# Side-chain swaps in a nanobody designed against a paralemmin-2-like protein

Target, paralemmin-2-like from Thamnophis sirtalis (possibly a single domain): MAEAELHKERLQAIAEKRKRQTEIEGKRQQLEDQILQLQHFKSKALREKWLMQGIPASSPAEEEARKRQSEEDELKVKKLEGNIHRLEQEIGKLECEESQISAKEQIILEKLKETEKSFEDLQKIFLSP

Starting nanobody: QVQLQESGGGLVQAGGSLRLSCAASGIIDNVLFMAWYRQTPGKQRERIAIIYRFGTTSYVDSVKGRFTISRDDAKNTMYLQMNSLIPEDTAVYYCNLNDSGPVIVDDFWGRGTQVTVSS

Predicted starting complex, target first:
């Protein structure tokens, strides 16, 4: 009865831990993707600025379009950097939760060992008439 | 302009341990990650461990549980603790730093340090 309940609790802890591990790996993949996107975007934006260097705007409308594009580029960099920061924060929280589940599993294992030891002691008493 | 200096490589017996260090110097703006790579002759360079800006880590399966990446922000130094070494770990180990500078994201590389694991 008590041993069966401990085994059930352990299986639940293992399942919860694996769910966290899967979520962590998925977020690591997203983190790598965002870093790669940031690198590619900054290189592209720099290359575009170089191409426009030394070419005067042909109209006030073109000058305003260049300004708007620069502002959009800055916002995209900021968003990518924010996503990277957020993903690391989320991974950190999930790793903390995984560690708590691992500690709970260890407590359950210690209780199972105590239950098995007590049963062995009772068997020695009954087998030694 | 970032320079990386590896140290701690050498010859070690199988089952032994080594701790690699990578000291970063120069102007560092916004580190996104630091990583360890290794390369054996005739094979492609392999990333084996990475530590992201806020301490998240990841490892390839062949080193999980044996190698630990860590960082000391006060010293701008990254470490790779290598335990339970096997001859297959013999390689040149490279330090890598990825920095999001004011204009572009740059990669910086050390010159590498040789690790040789004898049976």
């Amino acid at each position: 009865m008590a041993e069966a309940e401990l085994h059930k609790e352990r299986l639940q802890a293992i399942a919860e831990k694996r769910k966290r591990q899967t979520e962590i790996e998925g977020k690591r993949q997203q983190l790598e993707d965002q870093i790669l996107q940031l690198q590619h975007f900054k290189s592209k934006a720099l290359r575009e600025k170089w191409l426009m260097q030394g070419i005067p705007a042909s109209s006030p409308a073109e000058e305003e379009a260049r300004k708007r594009q620069s502002e959009e580029d800055e916002l995209k960099v900021k968003k990518l950097e924010g996503n990277i920061h957020r993903l690391e924060q989320e991974i950190g929280k999930l790793e903390c939760e995984e560690s708590q589940i691992s500690a709970k599993e260890q407590i359950i294992l210690e209780k199972l060992k105590e239950t098995e030891k007590s049963f062995e002691d009772l068997q020695k008493i009954f087998l030694s008439p | 302009q970032v320079q990386l200096q590896e140290s701690g490589g050498g010859l070690v017996q199988a089952g032994g341990s080594l701790r690699l260090s990578c000291a970063a110097s120069g102007i560092i703006d916004n580190v996104l990650f630091m990583a360890w790579y290794r390369q054996t002759p005739g094979k492609q360079r392999e990333r084996i461990a990475i530590i992201y800006r806020f301490g998240t880590t990841s490892y390839v399966d062949s080193v999980k549980g044996r190698f630990t990446i860590s960082r000391d922000d006060a010293k701008n130094t990254m470490y790779l603790q290598m335990n339970s070494l096997i001859p297959e770990d013999t390689a040149v180990y490279y330090c890598n730093l990825n920095d999001s500078g004011p204009v572009i994201v740059d990669d910086f590389w050390g010159r590498g340090t040789q690790v040789t694991v004898s049976s």

The site was helical. The binder's CDR2 lay against target Arg28, Leu31, Glu32, Ile35, His85, Glu88 and Ile91, while CDR3 met Leu38, Gln39, Lys42 and Leu46. CDR1 added packing on target Ile35 and Leu38, and the binder's framework Arg47 formed a salt bridge with target Glu32.

All structures and binding effects came from computation, and none was measured. Each round was compared with the baseline, the best design up to that point. Residues are numbered sequentially along each chain rather than by an antibody scheme.

## 1. I50Y + R53Y

With I50Y + R53Y swapped in, the nanobody was predicted to be a much weaker binder. In CDR2, Ile50 had only grazed target Glu32, and Arg53 had hydrogen-bonded to target Glu88 through its backbone. The variant had no reliable placement on the target. Added bulk or lost charge could have been responsible, but this round did not separate the swaps.

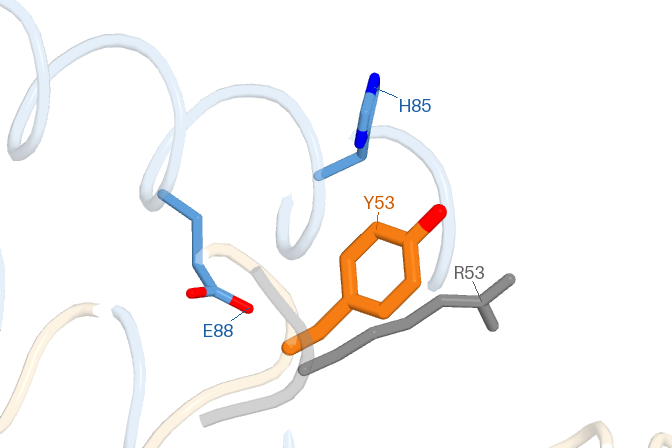
R53Y overlaid on the baseline pose, with the old side chain in gray, the new one in orange and target His85 and Glu88 in blue. The close-ups each come from a single predicted structure, whose polar contacts are dashed; only those that persist from model to model count as bonds in the text.

## 2. Y52G

Edited by Y52G, the binder was expected to bind far less strongly. Its CDR2 Tyr52 had packed against target Leu31, Glu32, Ile35 and Glu88 and hydrogen-bonded to Glu32. Glycine offered neither a ring nor a hydroxyl, which probably explained why no convincing complex emerged.

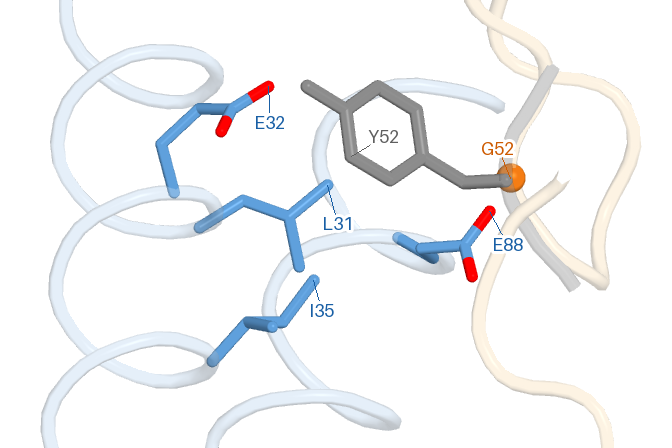
Y52G overlaid on the baseline pose, with target Leu31, Glu32, Ile35 and Glu88.

## 3. V105E

V105E was flagged for a large predicted loss of affinity. Val105 in CDR3 had rested on target Leu38 and Gln39, whereas the variant could not be positioned with confidence. Pressing a carboxylate against leucine would cost hydration, a plausible reason for the decline.

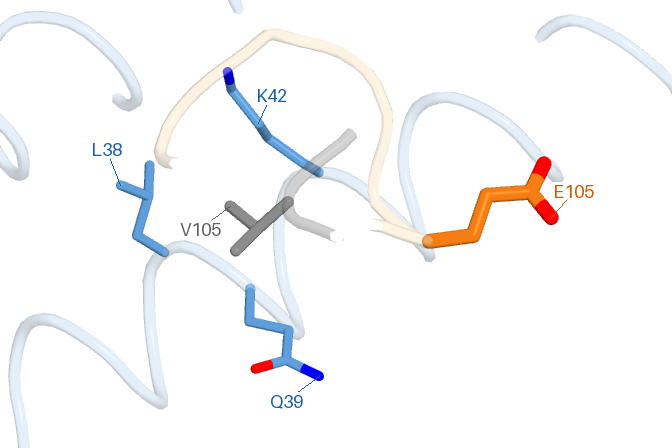
V105E overlaid on the baseline pose, with target Leu38, Gln39 and Lys42.

## 4. R53Y

R53Y alone sharply weakened predicted binding and left the binding geometry uncertain. It was therefore sufficient for a loss like that of round 1, and the effect of I50Y remained unknown. Tyrosine could in principle keep the backbone bond to target Glu88, so that contact did not explain the result. Arginine's positive charge may have suited this acidic neighbor.

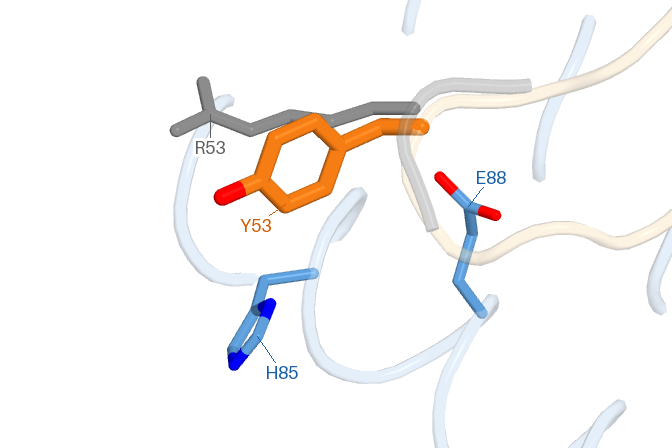
R53Y overlaid on the baseline pose, with target His85 and Glu88.

## 5. T56R + I104L

The modelled complex bearing T56R + I104L was likely tighter than the baseline. In CDR2, Thr56 had hydrogen-bonded to target Glu88 and packed on Glu88 and Ile91. Arg56 kept that packing, bonded to Glu88 through its backbone, and extended to Gly92 and a salt bridge with Glu95. In CDR3, Ile104 had touched only target Leu46, while Leu104 also covered Lys42 and Ser43.

A long cationic side chain and a differently branched hydrophobe each appeared to reach more of the target, although neither could be credited individually. Both were carried forward into the new baseline.

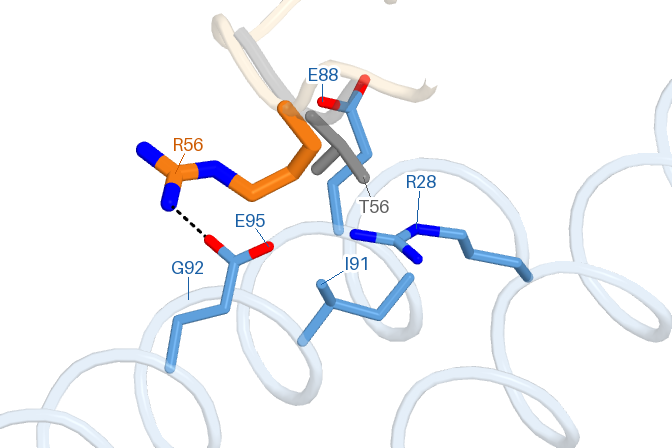
T56R with target Arg28, Glu88, Ile91, Gly92 and Glu95.

## 6. R56I + S100P

For predicted binding, R56I + S100P was strongly detrimental, and no dependable pose was found. Isoleucine could not reproduce the salt bridge from binder Arg56 to target Glu95. In CDR3, proline removed the hydroxyl and backbone NH of Ser100, which had hydrogen-bonded to target Lys42, and would also restrict the loop. Either change might have caused the loss.

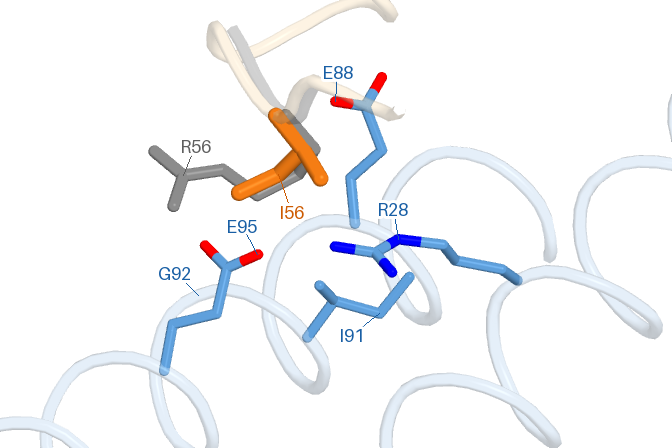
R56I overlaid on the baseline pose, with target Arg28, Glu88, Ile91, Gly92 and Glu95.

## 7. N30D

Swapping in N30D gave a far weaker binder in the predictions. In the baseline, CDR1 Asn30 had hydrogen-bonded to target Glu81, but the variant lacked a well-defined complex. Aspartate kept the size of asparagine while exchanging a hydrogen-bond donor for a negative charge, which Glu81 probably repelled.

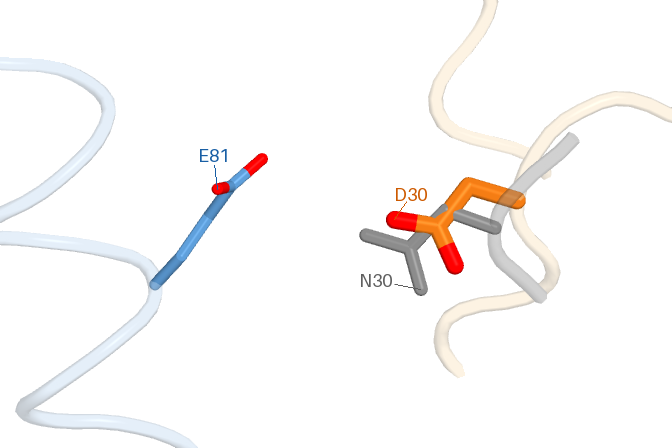
N30D with target Glu81.

## 8. S58G + V103G

The binder carrying S58G + V103G was predicted to hold the target much less strongly. Ser58 in CDR2 had packed against target Arg28, and Val103 in CDR3 against target Leu46. With both side chains gone, its placement was unresolved. Lost packing and greater backbone freedom were plausible causes, though the share of each swap was unknown.

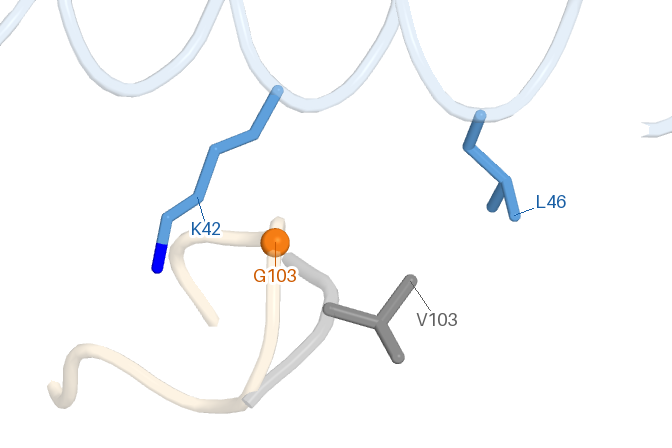
V103G overlaid on the baseline pose, with target Lys42 and Leu46.

## 9. F54L

F54L registered as a predicted gain in affinity. Like phenylalanine, Leu54 in CDR2 packed on target His85 and Glu88 and made a backbone hydrogen bond to Glu88. Elsewhere, binder Ser100 gained a hydrogen bond to target Glu81. The unchanged local contacts did not explain the improvement, although a smaller nonpolar side chain may have let the loops settle more favorably. F54L joined the baseline.

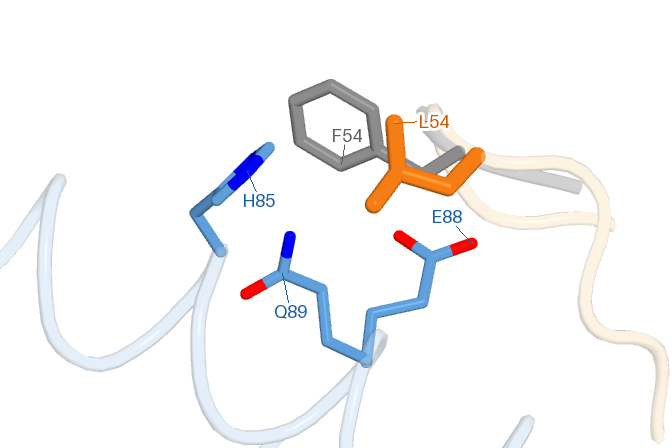
F54L with target His85, Glu88 and Gln89.

## 10. L54N + R56Y

L54N + R56Y greatly reduced computed binding, and the variant had no trustworthy pose. Asparagine put a short polar group where binder Leu54 had packed on target His85 and Glu88. Tyrosine lacked the charge with which binder Arg56 had paired with target Glu95. Both changes could have contributed.

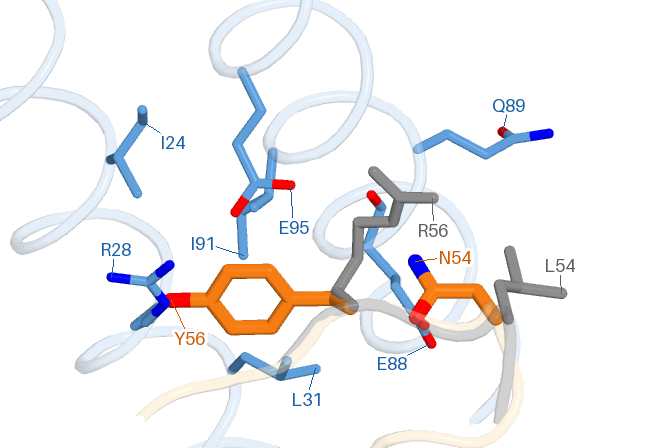
L54N + R56Y overlaid on the baseline pose, with target Ile24, Arg28, Leu31, Glu88, Gln89, Ile91 and Glu95.

## 11. L54Q

The complex with L54Q was predicted to be much looser than the baseline. The packing of binder Leu54 on target His85 and Glu88 gave way to an uncertain arrangement. Since phenylalanine and leucine had both been accommodated and both amides appeared in poorly scoring variants, this position seemed to prefer a nonpolar side chain despite its polar neighbors.

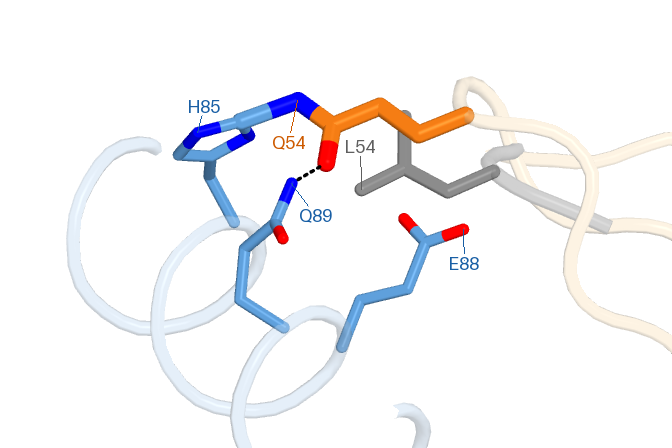
L54Q with target His85, Glu88 and Gln89.

## 12. V31I

As far as predicted binding went, V31I was roughly neutral. Neither valine nor isoleucine at this CDR1 position made a persistent target contact, so the extra carbon presumably had little to act on. The baseline kept Val31.

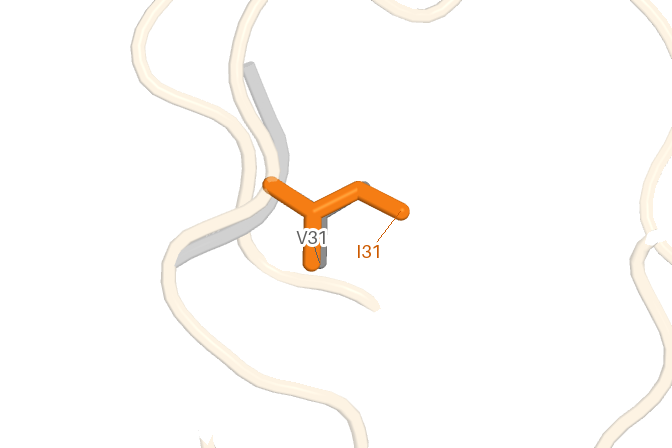
V31I, with no target residue near enough to be drawn.

## 13. L104I + D106G

With L104I + D106G, the nanobody ended up a far weaker predicted binder, without a credible pose. Its Leu104 had covered target Lys42, Ser43 and Leu46, while Asp106 had no lasting target contact. Isoleucine had been compatible with a complex in the starting design, so reversion alone seemed an incomplete explanation. Asp106 may have supported the shape of CDR3, but its swap was never tested alone.

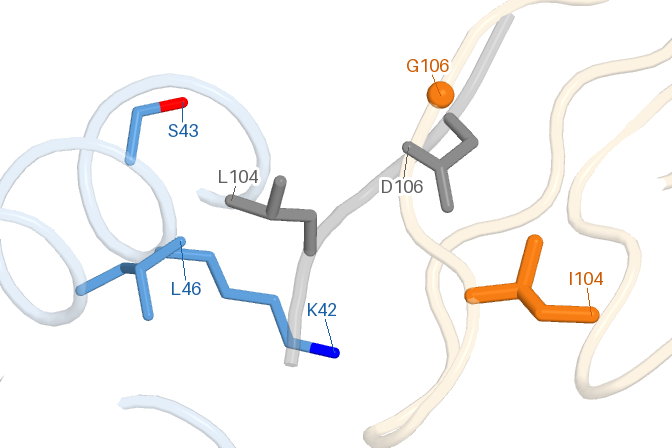
L104I + D106G overlaid on the baseline pose, with target Lys42, Ser43 and Leu46.

## 14. G101S + L104S

After G101S + L104S, the binder was expected to engage the target far less strongly and could not be placed reliably. Its Gly101 had made a backbone hydrogen bond to target Lys42, possibly from a conformation less accessible to serine. At position 104, serine was probably too small and polar to replace leucine against target Lys42, Ser43 and Leu46. The two effects were not distinguished.

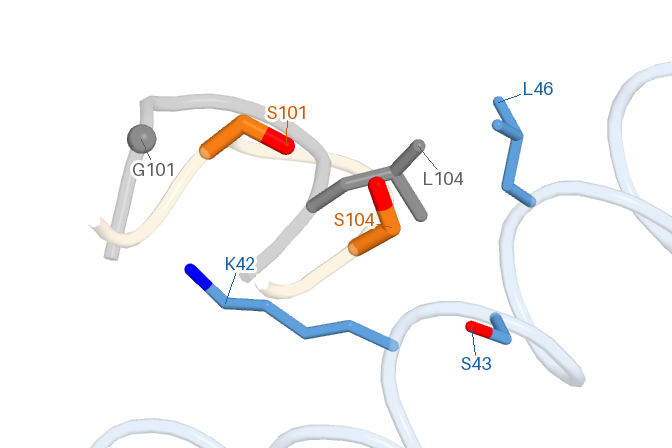
G101S + L104S overlaid on the baseline pose, with target Lys42, Ser43 and Leu46.

## 15. Y52W

Y52W was marked by a large drop in predicted affinity. Binder Trp52 still packed on target Leu31 and Ile35, but lost tyrosine's packing on Glu32 and Glu88 and its hydrogen bond to Glu32. The backbone bonds from binder Arg53, Gly55 and Arg56 to target Glu88 also disappeared. The larger ring probably displaced CDR2. Together with round 2, this suggested a close fit to tyrosine's size and hydroxyl.

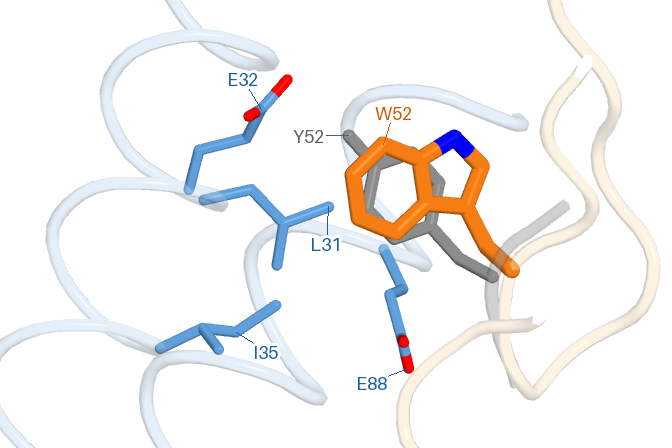
Y52W with target Leu31, Glu32, Ile35 and Glu88.

## Best design

The best design came from round 9 and carried F54L + T56R + I104L. Its predicted binding was far better than that of the starting nanobody, and its modelled interface was moderately confident.

Final nanobody: QVQLQESGGGLVQAGGSLRLSCAASGIIDNVLFMAWYRQTPGKQRERIAIIYRLGRTSYVDSVKGRFTISRDDAKNTMYLQMNSLIPEDTAVYYCNLNDSGPVLVDDFWGRGTQVTVSS

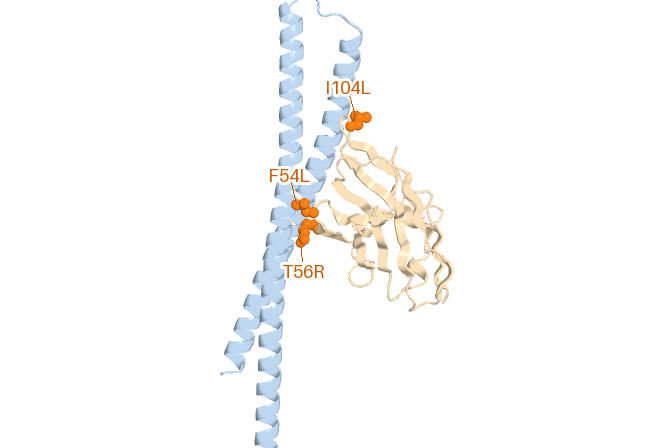
The whole final complex, with the target in pale blue, the binder in pale orange and side chains that differ from the start as orange spheres.

## What the predictions favored

In CDR2, the predictions favored a loop whose backbone, from binder Arg53 through Arg56, hydrogen-bonded to target Glu88. They preferred tyrosine at 52 against target Leu31, Glu32 and Ile35, arginine at 53, and a compact hydrophobe at 54 beside target His85. Arginine at 56 reached target Glu95, although its support came only from paired swaps.

In CDR3, the favored arrangement placed nonpolar Val103, Leu104 and Val105 along the target helix from Leu38 to Leu46, with binder Ser100 and Gly101 hydrogen-bonded to target Lys42. Of these positions, only 105 was varied alone. Binder Phe33, Arg47 and Thr57 also contacted the target but were never changed.

The clearest changes to avoid were negative charge at binder positions 30 and 105, glycine or tryptophan at 52, tyrosine at 53, and glutamine at 54. Overall, the predictions favored well-fitted nonpolar packing, with hydrogen-bond donors and positive charges facing the target's glutamates.